The target is S-adenosylmethionine decarboxylase from Candidatus Saccharibacteria.

Target sequence: MKAERLQTMTFKITGGSTVCLNSRIVVQQALREIAWRVGLSAVRSVSHDYVPYGIGVALLLPEAHIAARTWPETGLAYVTMTTCQPVENEMISSLERVLGAAFVAEQVETGVVNL

Starting nanobody, numbered sequentially: EVQLQESGGGLVQAGGSLRLSCAASGSISNSFSTGWYRQAPGKQREVVAVIYSTGFTFYVDSVKGRFTISRDNAKNTVYLQMNSLKPEDTAVYYCNVLFRVRGGYEEWGKGTLVTVSS

Co-folded model of the target and the binder:
Amino acid sequence: MKAERLQTMTFKITGGSTVCLNSRIVVQQALREIAWRVGLSAVRSVSHDYVPYGIGVALLLPEAHIAARTWPETGLAYVTMTTCQPVENEMISSLERVLGAAFVAEQVETGVVNL
Amino acid sequence: EVQLQESGGGLVQAGGSLRLSCAASGSISNSFSTGWYRQAPGKQREVVAVIYSTGFTFYVDSVKGRFTISRDNAKNTVYLQMNSLKPEDTAVYYCNVLFRVRGGYEEWGKGTLVTVSS
């Protein structure tokens, strides 16, 4: 794979469910679904349950990664993803819908950096 | 494309029960999530319950212990069993499916009215 075009996306989730944002299972399922939609599967994963609240998950993918950190107490989460292939706007919208559904969120905003 | 149709709404006395059904015109076995949402007059649509492909379920606090979401993939139908209904549950109820397709495909039903009288 030629890594000439590296794309980084950050999704900001607001108004998310406290229960969903504080569930390791929910965070893991959201990130695995995002990976699947961009055609990838996790090679490795790591997770951490923060005290008093919050979930961290990182997935290593072939030539990419996805990571999430949640703040259930404020309904907030960030999800970051790298890819070696540009992700089209329609796919970005699809990923936003996944995150919105997974976290029962009021809003998902996306920032994209192309390097 | 797949269409969703809710049924089972109606008028019921407080403390009563209703079972909502959401029939899909095609398969829902390949979905990320299915859920029920409701909208009362003059209010924003709010989530009621969601069931994910992993089997994880979510309920908004106001319905926990009273409502149960379930899915029958063989019948392409999602259910919401609503018990101990309160006037506050009065709303139009919509079902929603987010399909597992790479382009991201979401479908909403037309809604069914639930009215709970005191």

Every structure and binding outcome here is computed rather than measured.

## Round 1

Binder F99 hydrogen-bonds through its backbone to target R37. Would F to E at position 99 make the complex more or less stable?

Prediction: Much less stable. No reliable binding mode emerges. A backbone bond needs no particular side chain, so that contact does not explain the loss.

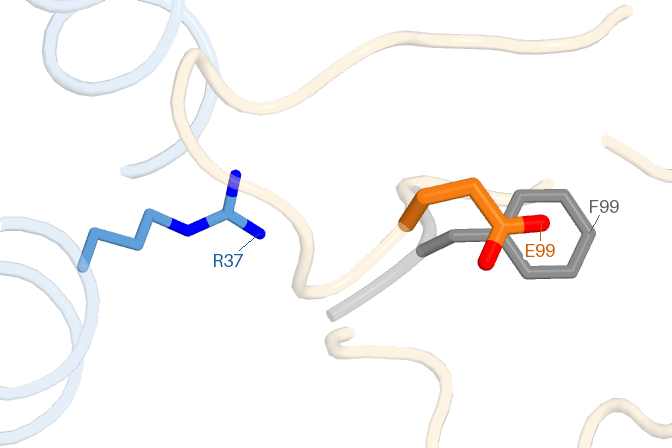
F to E at position 99 near target R37, with the old side chain gray, the new orange and target residues blue. Here and below, any dashes link polar atoms that lie close in one sampled model; the text counts only contacts that most of the models share.

## Round 2

Binder F32, in CDR1, packs against target Q29, E33, V98, A101 and A102. Does binding rise after F to N at position 32?

Prediction: No, it falls sharply. The model cannot place the binder confidently. Small, polar asparagine probably leaves this partly hydrophobic patch uncovered.

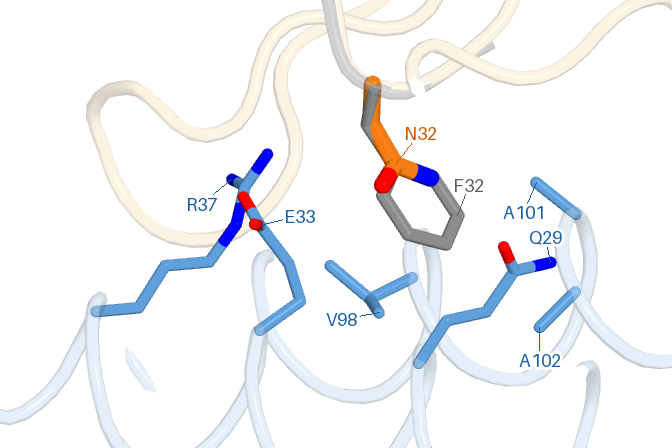
F to N at position 32, near target Q29, E33 and V98.

## Round 3

What is the effect of F to K at position 32, replacing the same ring?

Prediction: Strongly negative. Docking is again uncertain. Lysine could pair with target E33, but likely cannot reproduce the ring's broad packing.

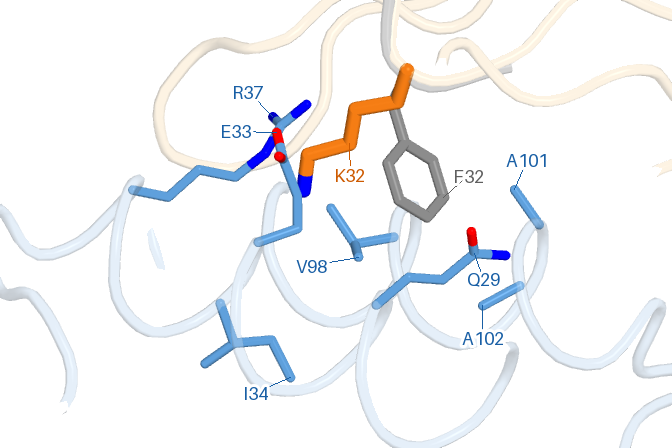
F to K at position 32, near target E33, I34 and V98.

## Round 4

Binder V101, in CDR3, makes a backbone hydrogen bond to target R37. What's the verdict on V to G at position 101?

Prediction: Favourable, with improved binding. The backbone now bonds to target E33. Binder F32, T54 and F56 gain target A30, I25 and V19 respectively, while Y52 loses its packing on A101. Glycine's flexibility may let the binder settle more snugly. This becomes the parent sequence.

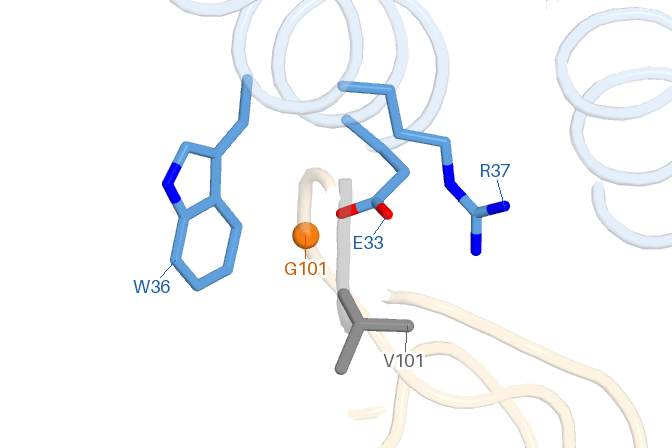
V to G at position 101, near target E33, W36 and R37.

## Round 5

Binder R100 packs against target E33 and W36, forming a salt bridge with E33. Would we regret ordering R to Y at position 100?

Prediction: Probably; binding gets far worse. No dependable pose appears. A rigid ring may be unable to fit here while offering E33 a polar partner.

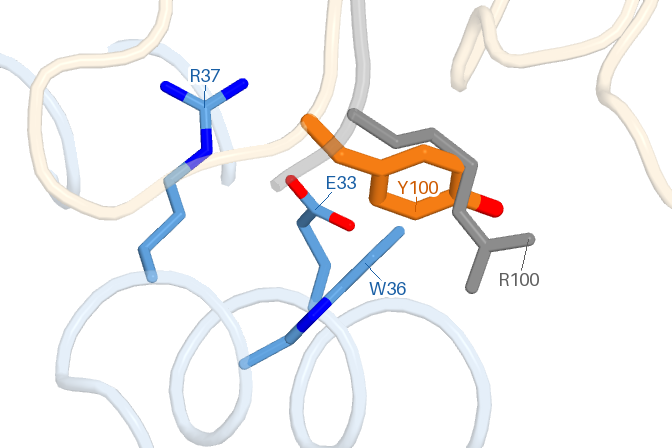
R to Y at position 100, near target E33, W36 and R37.

## Round 6

Binder F32 covers the patch around target V98, S33 grazes target A101, and R100 pairs with target E33. Should F to T at position 32, S to Y at 33 and R to F at 100 improve the binder?

Prediction: No, expect a steep decline. The binding mode is unresolved. Blame cannot be apportioned, though positions 32 and 100 already look sensitive.

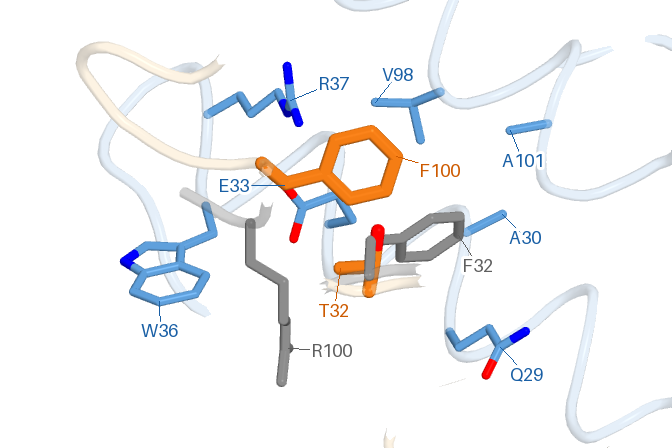
F to T at position 32 and R to F at 100, near target E33, W36 and V98.

## Round 7

Binder F32 touches target Q29, A30, E33, V98 and A102. Would F to V at position 32 make the complex more or less stable?

Prediction: Much less stable. There is no convincing placement. Valine is hydrophobic but short, suggesting that size and shape matter too.

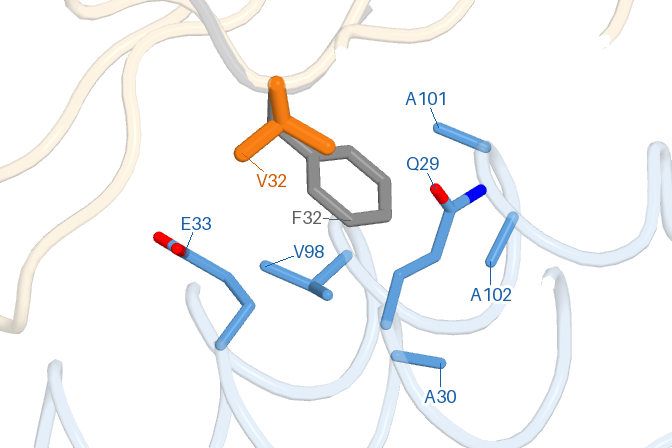
F to V at position 32, near target A30, V98 and A102.

## Round 8

Beside F32's patch, binder Y52 hydrogen-bonds to the backbone of target A101 and A102, while binder G104 brushes target R37. Does binding rise after F to T at position 32, Y to L at 52 and G to V at 104?

Prediction: No, it falls sharply. The pose is unreliable. Losing F32's ring or Y52's hydroxyl could be responsible, but no mutation is isolated.

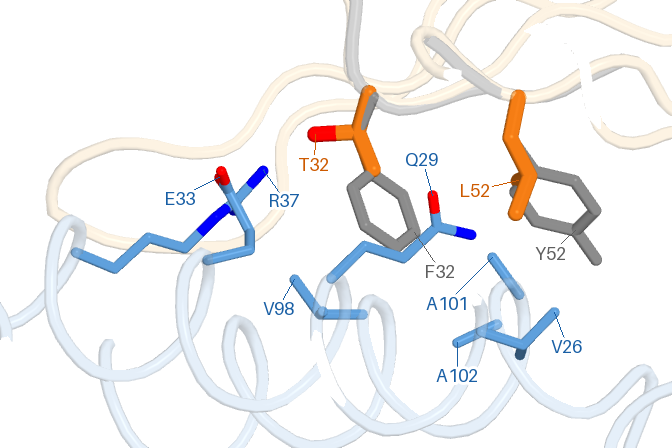
F to T at position 32 and Y to L at 52, near target V98, A101 and A102.

## Round 9

Binder T54, in CDR2, touches target I25 and Q29, hydrogen-bonding to Q29. What is the effect of T to W at position 54?

Prediction: Positive. Tryptophan packs against target I25, V26 and Q29. Covering more hydrophobic helix surface apparently outweighs losing the hydrogen bond and binder F56's contact with target S23. The parent sequence now carries W54.

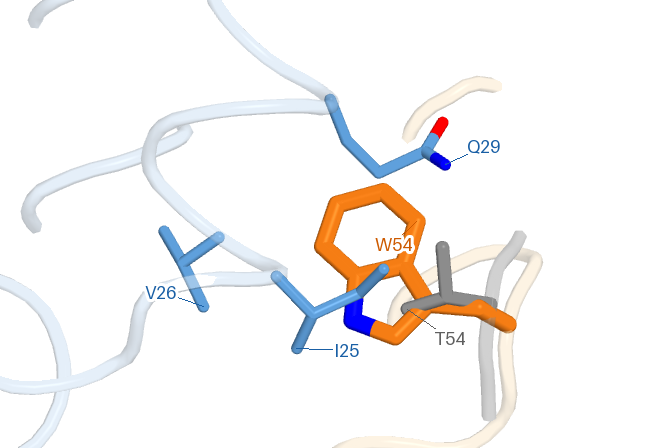
T to W at position 54, near target I25, V26 and Q29.

## Round 10

Binder R100 now hydrogen-bonds to target Q29 and rests against E33 and W36. What's the verdict on R to M at position 100?

Prediction: Unfavourable, with far weaker binding. No trustworthy pose results. Methionine is long and flexible but cannot donate a side-chain hydrogen bond, which may matter here.

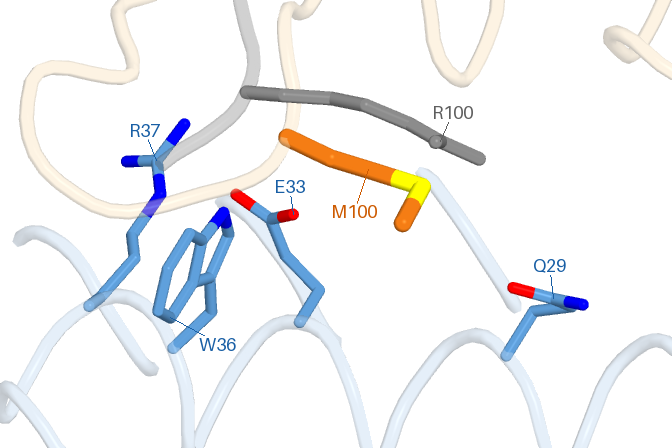
R to M at position 100, near target Q29, E33 and W36.

## Round 11

Binder S33 only skims target A101. Would we regret ordering S to R at position 33?

Prediction: Probably; binding gets worse. Arginine packs against A101 and hydrogen-bonds to its backbone, but binder Y52 loses its own bond there. The newcomer seems to displace a better partner.

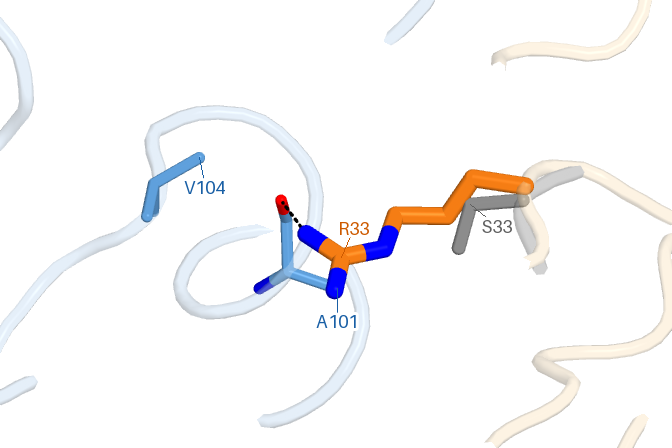
S to R at position 33, near target A101 and V104.

## Round 12

Binder R102 lies against target W36 and G39. Should R to E at position 102 improve the binder?

Prediction: No, expect no meaningful change. Glutamate makes only glancing contact with target W36, R37 and G39. Charge seems unimportant here.

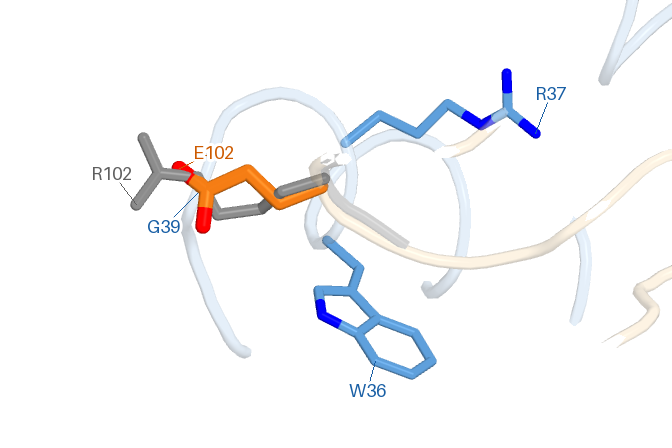
R to E at position 102, near target W36, R37 and G39.

## Round 13

Would R to Q at position 102, replacing that same arginine, make the complex more or less stable?

Prediction: About equally stable. Glutamine packs against target W36, R37 and G39, without apparent benefit. The parent sequence keeps arginine.

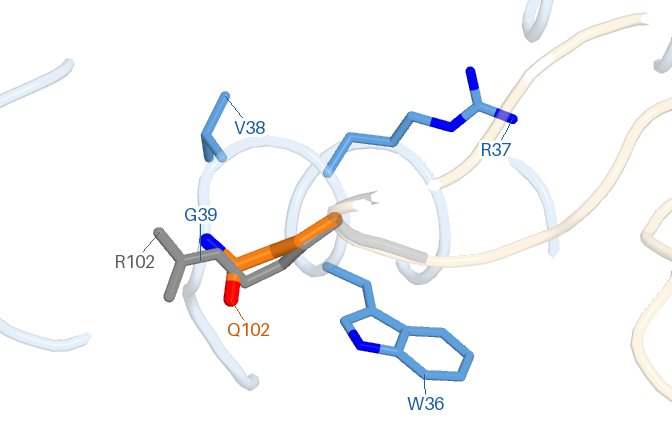
R to Q at position 102, near target W36, R37 and G39.

## Round 14

Binder I28 has no consistent target contact, F58 touches target S17, C20 and V104, and R102 meets target W36 and G39. Does binding rise after I to L at position 28, F to Y at 58 and R to P at 102?

Prediction: Yes, it rises. L28 stays clear of the target, Y58 keeps the same partners, and P102 retains W36. Binder F56 regains target S23, while F32 loses Q29 and E106 loses a salt bridge with R97. These contacts do not explain the gain. Proline might stiffen CDR3, but no mutation can take individual credit. All three enter the parent sequence.

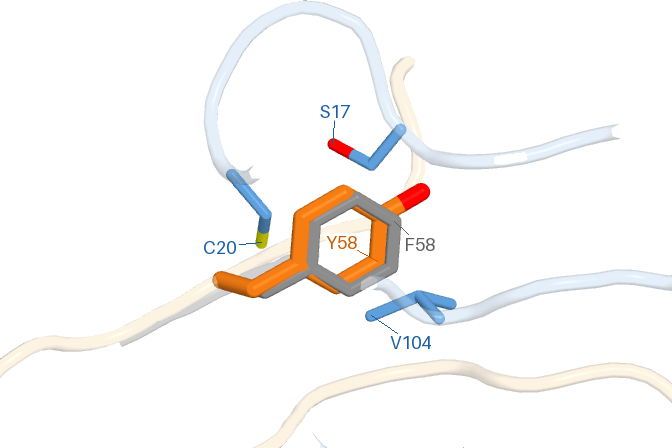
F to Y at position 58, near target S17, C20 and V104.

## Round 15

Binder F56 covers target V19, S23 and V26, L98 touches target V98, and P102 touches target W36. What is the effect of F to Q at position 56, L to W at 98 and P to I at 102?

Prediction: Strongly negative. Q56 only hydrogen-bonds to S23, I102 grazes W36 and R37, and W98 spreads over target R37, R97, V98 and A101. Binder F32 loses target A30, and Y52 loses A101. Lost aromatic packing at 56 or crowding at 98 are plausible, unseparated causes.

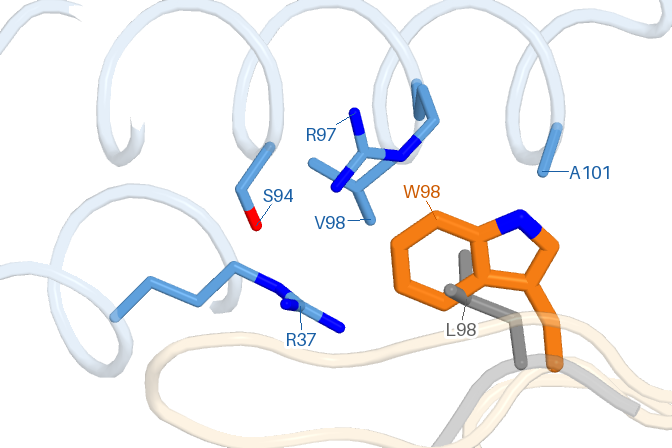
L to W at position 98, near target R37, R97, V98 and A101.

## Round 16

Binder F32 packs against target A30, E33, V98 and A102. What's the verdict on F to Y at position 32?

Prediction: Unfavourable, with weaker binding. Tyrosine keeps only E33 and A102. Binder F56 swaps target S23 for C20, and E106 regains its salt bridge with R97. The added hydroxyl probably keeps the ring from seating fully.

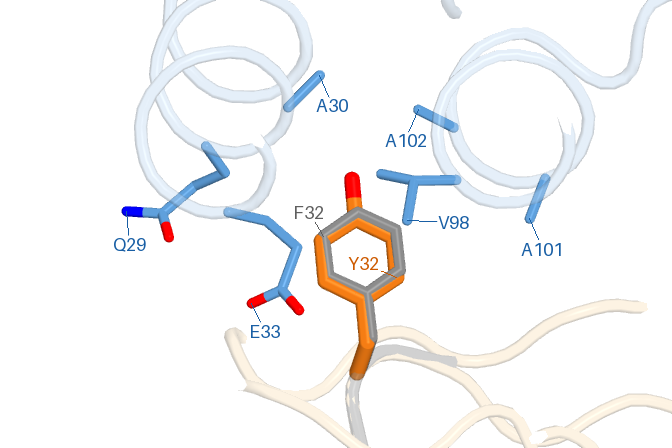
F to Y at position 32, near target A30, E33, V98 and A102.

## Round 17

Binder R100 forms a salt bridge with target E33 and packs against W36. Would we regret ordering R to S at position 100?

Prediction: Not really; binding is about unchanged. Serine hydrogen-bonds to E33 and still touches W36. In this parent sequence, a well-placed donor seems sufficient without a positive charge. Arginine stays.

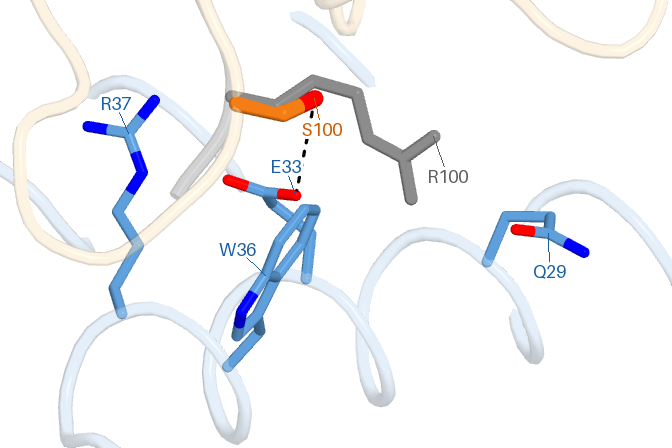
R to S at position 100, near target Q29, E33 and W36.

## What the target wants

The best design comes from round 14 and carries L28, W54, Y58, G101 and P102. It is predicted to bind far better than the start.

Final sequence: EVQLQESGGGLVQAGGSLRLSCAASGSLSNSFSTGWYRQAPGKQREVVAVIYSWGFTYYVDSVKGRFTISRDNAKNTVYLQMNSLKPEDTAVYYCNVLFRGPGGYEEWGKGTLVTVSS

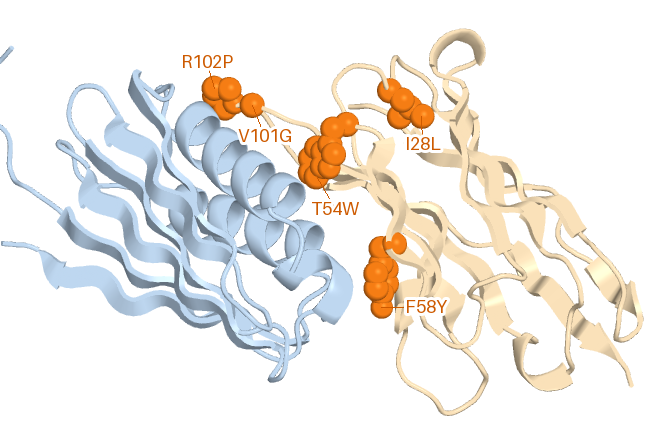
The final complex, target pale blue and binder pale orange, with side chains that differ from the start as orange spheres.

The predictions favor an aromatic binding face. Binder F32 covers the patch around target A30, V98 and A102, and every replacement tried fares worse, even tyrosine. Tryptophan at 54 suits target I25 and V26. Binder F56 and Y58 extend the packing toward target V19, C20 and V104, while Y52 bonds to the backbone of target A101 and A102, though none of these three is tested alone.

In CDR3, the predictions favor keeping F99, with arginine or serine at 100 and glycine at 101 to engage target E33. Position 102 tolerates varied charge. They disfavor glutamate at 99, tyrosine or methionine at 100, and arginine at 33, where a new contact comes at the expense of an existing one.